# Side-chain preferences of a minibinder against catechol O-methyltransferase

The binder covers a mixed surface on catechol O-methyltransferase from a percomorph fish: a largely nonpolar helix face, bordered by loops carrying histidine, cysteine and charged side chains. The 66-residue minibinder lays two helices across this site.

Target sequence: HREAWSLSSLSGGVLEEVVQRVRPPLVLELGMHCGYSSVRLLRLLPPAGRLITVELDPLTAELGEEIILVSGFKHSQFQVLTSSSAEAIRTLPSLLTDLDKGSSEGFSLVLMDHDPQHYLPDLLSLEREELLRPSGCSVLLIHRKQRDLREILDHIGARSDCYCIKSERQGVTEIFCQKRSTGLDR

Starting binder: SDIKQAKKLLKVIKRAIDILEERLKKGENKEKTQEKNKDLIKFYKEVKKDLEKLIDKYDDDDDDDD

Predicted complex (target, then binder):
């Protein structure tokens, strides 16, 4: 009898399907909480893939980091930033330059699981700081109520030149972000 | 092994629950933080329960006490 790893297979959900499809070398998680989604992400990242995860509350961040470590992951694979999402985004350009990896392209997957009021401002900040991989970045918006996403989804709809909604499933909305070539010099 | 890893994680989960429950009793946090703490505790207790079931299943080799 082939045994699935019970902790690693507790939920074959939307997150795992996206990670396996995208195969992201660099992931940003806003809202680490208990570290459960962090472990789910890390388990499926490609070789040399990295997770940067952000948690506002210092106690929660400490506990979540311990969970990630005891689950068998190393600091070469992830980094916890204890700050607001806004502050973290301001510091990410310097952090990614120091890492000196394919990270110069930016994040290929962003998970937003913090306060929905910050989803749109944070998306705009990620755009401004050029932190979204130009060839494409999937952004997962976690929500309990669809109306929590109204502001960001209105923005996405108004920017169909560089955004599209790929899926809306079970409290997770996937947005695909891509910088369009200006193509004006044909 | 997997069971050794599960026991380590269970210890960390139990400690996290204790720490978060103590934080709630102090009542010094904002309403949103208190709701988040309650959600975290609920989730950690679910994980604890699953880990305990897993450990019980694979540690039943001490049935030699009879």
């Amino acid at each position: 009898h082939r045994e699935a790893w019970s902790l690693s297979s507790l939920s074959g959900g939307v997150l795992e399907e996206v990670v396996q499809r995208v195969r992201p070398p660099l992931v940003l998680e806003l809202g680490m909480h208990c570290g459960y989604s962090s472990v789910r992400l890390l388990r499926l990242l490609p070789p040399a893939g990295r997770l940067i995860t952000v948690e506002l509350d210092p106690l929660t961040a400490e506990l979540g980091e311990e969970i990630i470590l005891v689950s068998g992951f190393k600091h070469s694979q992830f980094q916890v930033l204890t700050s607001s999402s806004a502050e973290a985004i301001r510091t990410l350009p310097s952090l990614l330059t120091d890492l000196d990896k394919g990270s110069s392209e930016g994040f290929s997957l962003v998970l937003m699981d913090h306060d929905p009021q910050h989803y749109l401002p944070d998306l705009l900040s990620l755009e401004r700081e050029e932190l979204l991989r130009p060839s494409g970045c999937s952004v997962l918006l976690i929500h309990r109520k669809q109306r929590d996403l109204r502001e960001i989804l209105d923005h996405i709809g108004a920017r169909s030149d560089c955004y599209c909604i790929k899926s809306e499933r079970q409290g997770v909305t996937e947005i695909f972000c891509q910088k369009r070539s200006t193509g004006l010099d044909r | 092994s997997d069971i050794k890893q599960a026991k380590k994680l269970l210890k960390v989960i139990k400690r996290a629950i204790d720490i978060l429950e103590e934080r709630l009793k102090k009542g010094e946090n904002k309403e949103k933080t208190q709701e988040k703490n309650k959600d975290l505790i609920k989730f950690y207790k679910e994980v604890k329960k699953d880990l305990e079931k897993l450990i019980d299943k694979y540690d039943d080799d001490d049935d030699d006490d009879d």

Initially, binder helix 1 lies along target L59, L63, I67 and V70, while helix 2 covers target H33, C34 and Y36 and reaches D115 and R144. All structures are computed, and each effect comes from comparing predicted interfaces rather than from measurement. Every candidate is made from, and judged against, the best design so far, called the incumbent.

(1) Once L20M and L40F are introduced, the predicted interaction weakens sharply. In the incumbent, binder L20 rests on target L63, and binder L40 fits against target H33, C34 and T60. The candidate has no reliable placement, so its contacts cannot be read. The longer or bulkier side chains may crowd the interface.

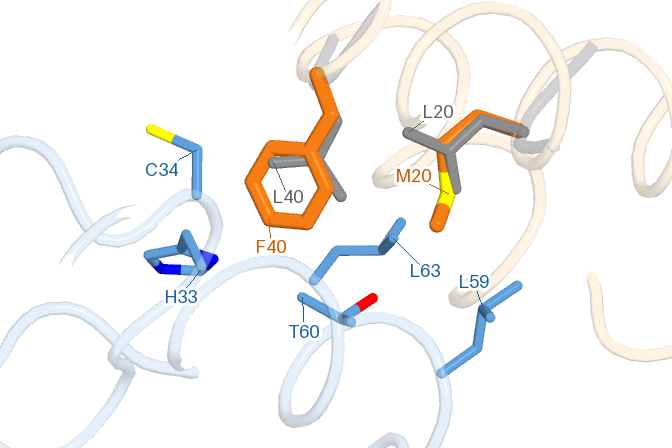
L40F and L20M, overlaid on the earlier pose near target H33, C34, T60 and L63, with old side chains gray, new ones orange and target residues blue. These views use one predicted model apiece and draw its polar contacts as dashes; a bond that most other predictions lack is treated as absent in the text.

(2) With L20W and L54T, the binder is expected to engage the target much less readily. Again no trustworthy pose emerges. Binder L54 has no lasting target contact, so suspicion falls on the large indole replacing a leucine beside target L63, although threonine could also destabilize helix 2.

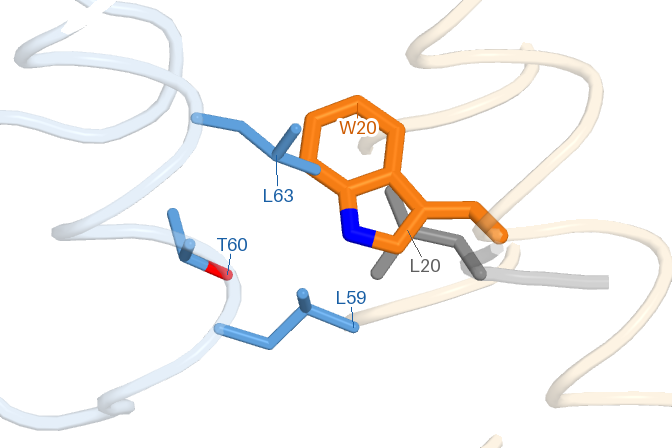
L20W beside target L59, T60 and L63.

(3) For L40H with F43I, the computed verdict is strongly beneficial. Binder H40 keeps the leucine's contact with target H33 and C34, gives up T60 and adds a hydrogen bond to H33. Binder I43 still touches target C34 but leaves Y36. A polar ring plausibly suits the target histidine better than leucine does, though neither mutation is tested alone. Both are carried forward in the new incumbent.

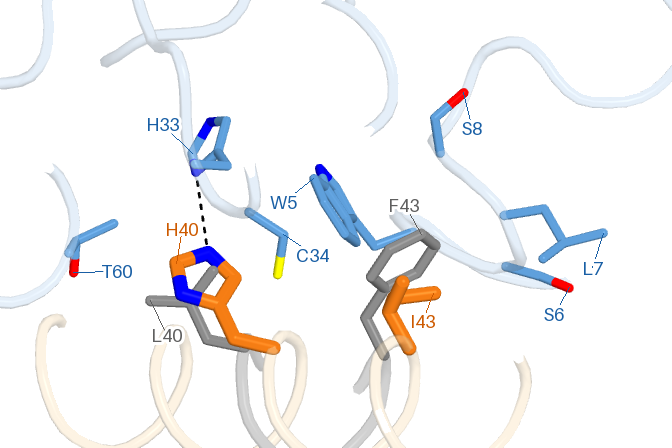
L40H and F43I near target S8, H33, C34 and T60.

(4) Introducing E35F and Y44V greatly weakens the modelled interaction. Binder position 35 makes no stable contact in either form. Binder Y44 hydrogen-bonds to the backbone of target C34 and leans on C34 and I67, whereas valine only touches C34. The pose shifts, and binder K32 loses its salt bridge to target D115. Removal of the tyrosine hydroxyl may contribute to the decline.

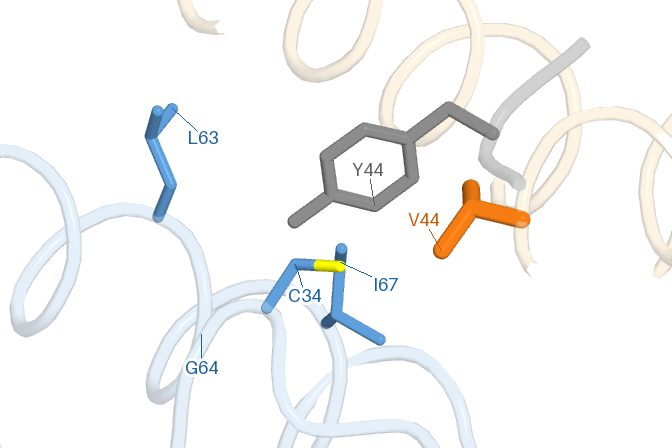
Y44V beside target C34, L63 and I67.

(5) Carrying Q5R and K32W, the binder is predicted to bind about as before. As the pose moves, the hydrogen bond from binder position 5 passes from the backbone of target S71 to that of V70. Binder W32 replaces the salt bridge to target D115 with a hydrogen bond and spreads over H114, D115 and P116. These exchanges appear to balance, and the incumbent stays.

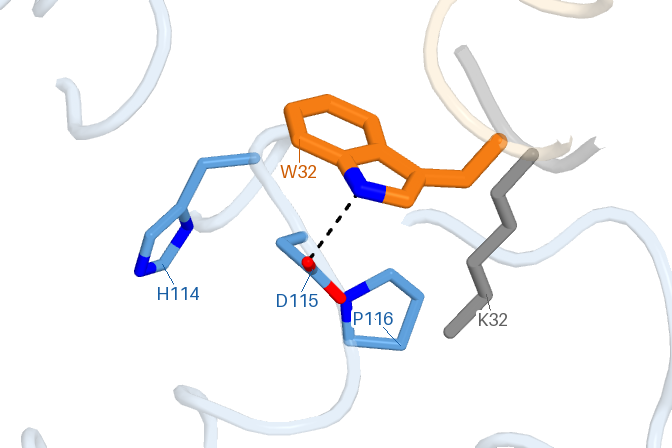
K32W near target H114, D115 and P116, with the old binder overlaid on the new pose.

(6) The L20N and Y44S pair is computed to be essentially inconsequential. Binder N20 lets go of target L63. Binder S44 gives up target C34 and I67 but touches and hydrogen-bonds to Y36, which suggests that a small hydroxyl side chain can compensate by finding another partner. Neither mutation is kept.

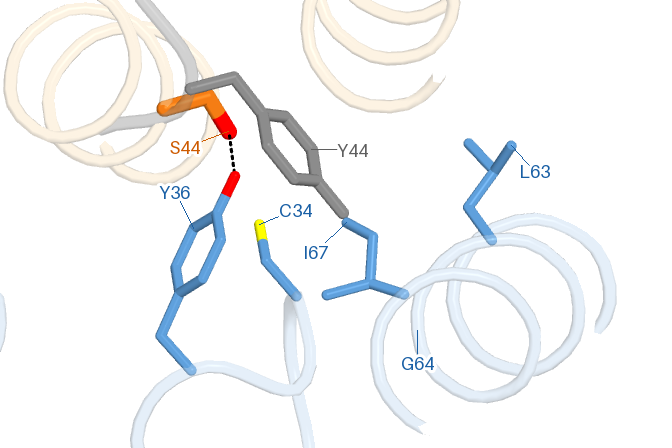
Y44S among target C34, Y36 and I67.

(7) Once A16G and K42L are in place, the predicted interaction weakens. Binder A16 sits against target L63, which glycine only grazes, while position 42 has no steady contact before or after. The lost methyl group and glycine's poor helix propensity are likely causes.

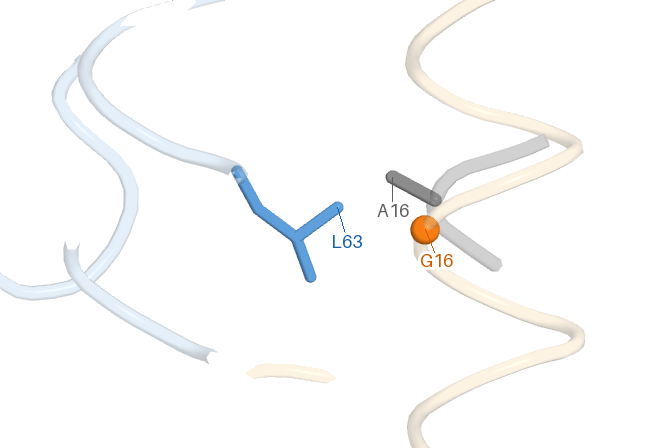
A16G opposite target L63.

(8) With V12L and K32W, the binder is expected to bind more readily. Binder L12 keeps the valine's contacts with target E66, I67 and V70 and extends to L63. Binder W32 again covers target H114, D115 and P116, hydrogen-bonding to D115. In the shifted pose, binder K30 takes over the salt bridge to D115, and binder A16 and L20 meet target C34 and H33, respectively. K32W brings no net gain alongside Q5R, so better filling by leucine may matter here, alone or together with the tryptophan. This candidate becomes the incumbent.

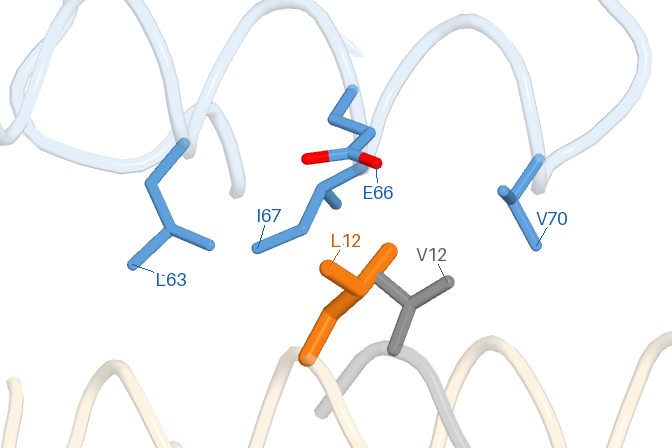
V12L against target L63, E66, I67 and V70.

(9) For K36D with H40N, the computed verdict is strongly detrimental. In the incumbent, binder K36 forms a salt bridge with target D113, hydrogen-bonds to the G31 and D113 backbones and lies against H33 and R144. Aspartate, short and of the same charge as D113, merely brushes R144. Binder N40 also retains little of the histidine's contact with target H33. Both losses probably count.

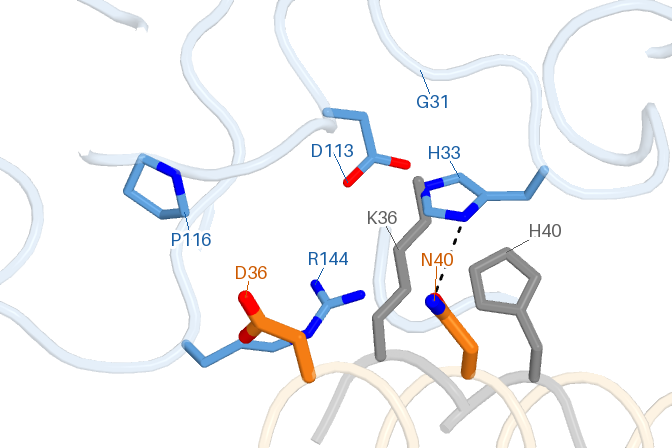
K36D and H40N near target G31, H33, D113 and R144.

(10) When L9F and Y44M are introduced, the modelled interaction weakens greatly. Binder F9 adds target W5 and V70 to the leucine's contact with I67, while binder M44 keeps target Y36 but loses C34. The pose shifts, and binder K36 parts from target G31 and R144. The added ring may displace the binder, or methionine may substitute poorly for a hydroxyl-bearing residue.

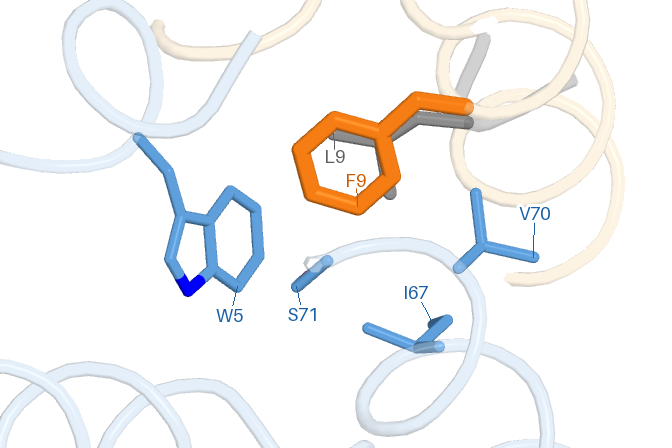
L9F beside target W5, I67 and V70.

(11) Bearing K36I and I43F, the binder is predicted to bind far less readily. Binder I36 still touches target H33 and R144 but cannot make the lysine's salt bridge or hydrogen bonds. Binder F43 keeps target Y36 and loses S8. Together with candidate 9, this suggests that position 36 needs its charged amine, although the phenylalanine may share the blame.

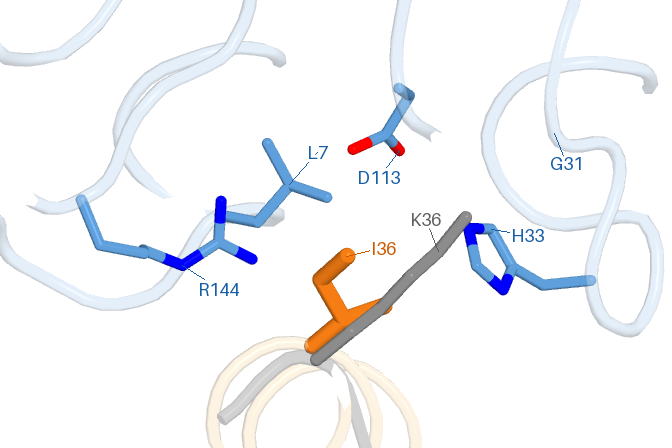
K36I among target G31, H33, D113 and R144.

(12) The E31K and I43L pair is computed to be detrimental. Binder E31 forms salt bridges with target K145 and R147, whereas lysine puts a positive charge close to K145. Binder L43 holds target Y36 but no longer meets S8. Charge repulsion and a poorer fit are both plausible explanations.

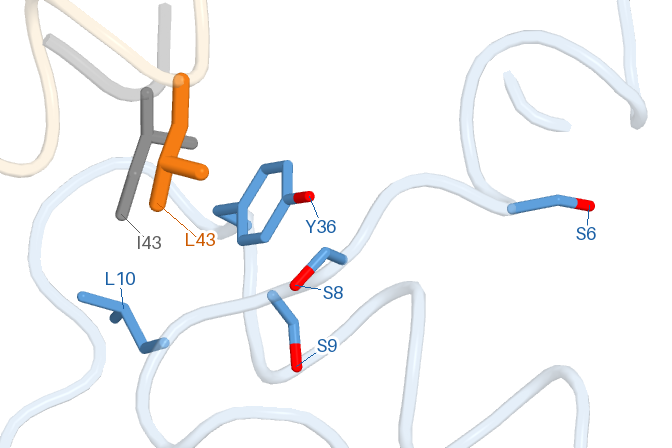
I43L near target S8 and Y36.

(13) Once K8R and N37T are introduced, the predicted interaction weakens. Binder R8 rests on target V70 as the lysine does, but binder T37 lacks the asparagine's hydrogen bond to target H33. The pose shifts and other hydrogen bonds form, including one from binder H40 to target D113, apparently without making up the loss.

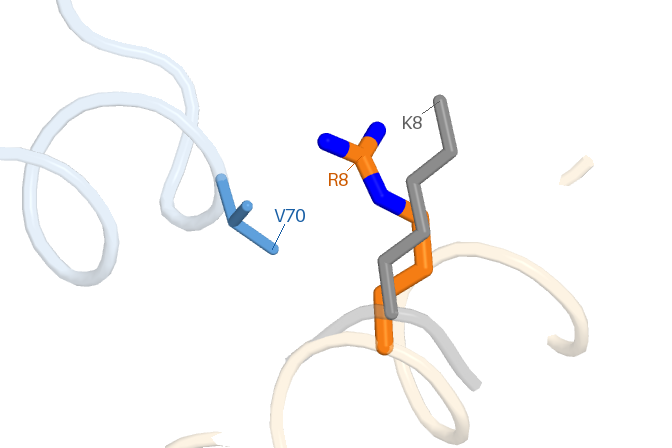
K8R beside target V70.

(14) With L12R and E31V, the binder is expected to bind much less readily. Binder R12 forms salt bridges with target E62 and E66 but abandons the nonpolar patch of L63, I67 and V70. Binder V31 loses the pairing with target K145 and R147, and the pose moves. The new salt bridges seem a poor exchange for what both positions give up.

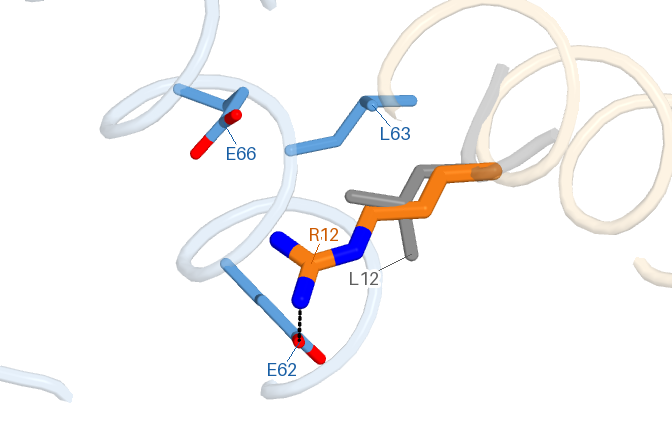
L12R near target E62, L63 and E66, with the old binder overlaid on the new pose.

(15) For Q5Y with L9Y, the computed verdict is detrimental. Binder position 5 only skims target V70 in either form, while binder Y9 keeps target I67 and adds W5 and V70. The contacts do not explain the decline, though it echoes candidate 10, which also has an aromatic ring at position 9.

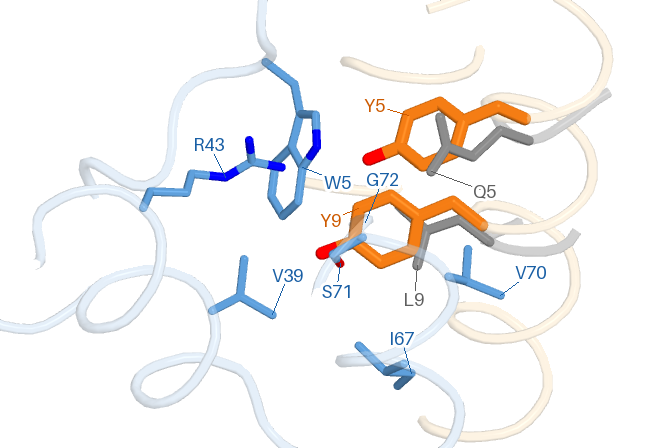
L9Y and Q5Y near target W5, I67, V70 and S71.

(16) After R15M and E31Y are introduced, the modelled interaction persists at about the same strength. Binder M15 settles on target L63, which the arginine hardly reaches. Binder Y31 leaves target K145 and R147 for L56, D57 and P58, and binder W32 gains a hydrogen bond to target E55. These new contacts may offset the lost salt bridges. The incumbent is retained.

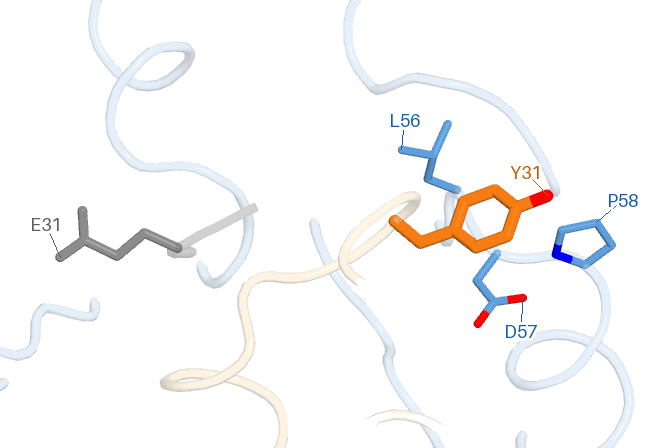
E31Y near target L56, D57 and P58, with the old binder overlaid on the new pose.

(17) Carrying I13L and E31L, the binder is predicted to bind less readily. Binder position 13 trades a glancing contact with target I67 for one with W5. Binder L31 loses the salt bridges to target K145 and R147 and, unlike tyrosine, finds no other partner, which is the likelier cause.

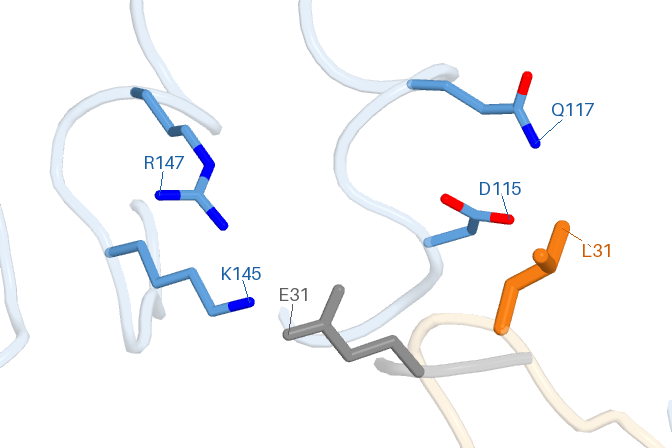
E31L near target K145 and R147.

The best design overall is candidate 8, which carries V12L, K32W, L40H and F43I. Its interface is confidently modelled, and it is predicted to bind far better than the starting design.

Final binder: SDIKQAKKLLKLIKRAIDILEERLKKGENKEWTQEKNKDHIKIYKEVKKDLEKLIDKYDDDDDDDD

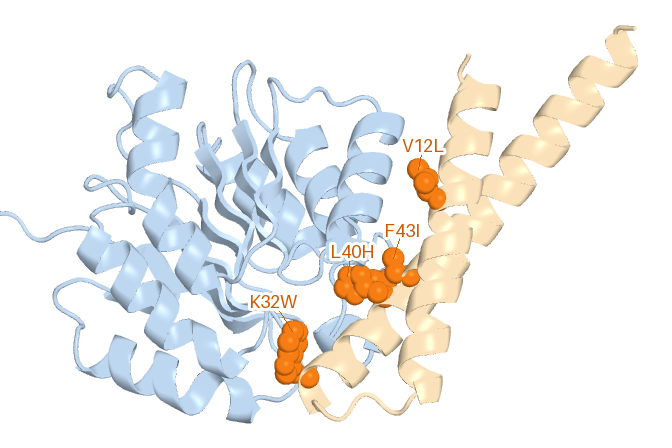
The whole final complex, with the target pale blue, the binder pale orange and side chains that differ from the start shown as orange spheres.

The target's preferences are inferred from paired mutations, so no single residue's share is certain. On binder helix 1, the predictions favor aliphatic side chains of modest size: leucine at 12 across target L63, I67 and V70, leucine at 9 on I67, alanine at 16 against C34 and leucine at 20 against H33. They disfavor aromatic rings at 9, arginine at 12, glycine at 16 and methionine or tryptophan at 20, where the smaller asparagine appears tolerated.

On binder helix 2, the predictions favor side chains matched to the target's polar loops: lysine at 36 for target D113 and the G31 backbone, and asparagine at 37 and histidine at 40 for H33. Tryptophan at 32 covers target H114 to P116, and isoleucine at 43 fits against S8 and Y36. Glutamate at 31 complements target K145 and R147; tyrosine appears tolerated there, but designs with lysine, valine or leucine fare worse. Position 44, beside target C34 and Y36, fares better with tyrosine or serine than with valine or methionine. Across the site, extra bulk or a new salt bridge does not by itself ensure stronger predicted binding, particularly when established contacts are given up.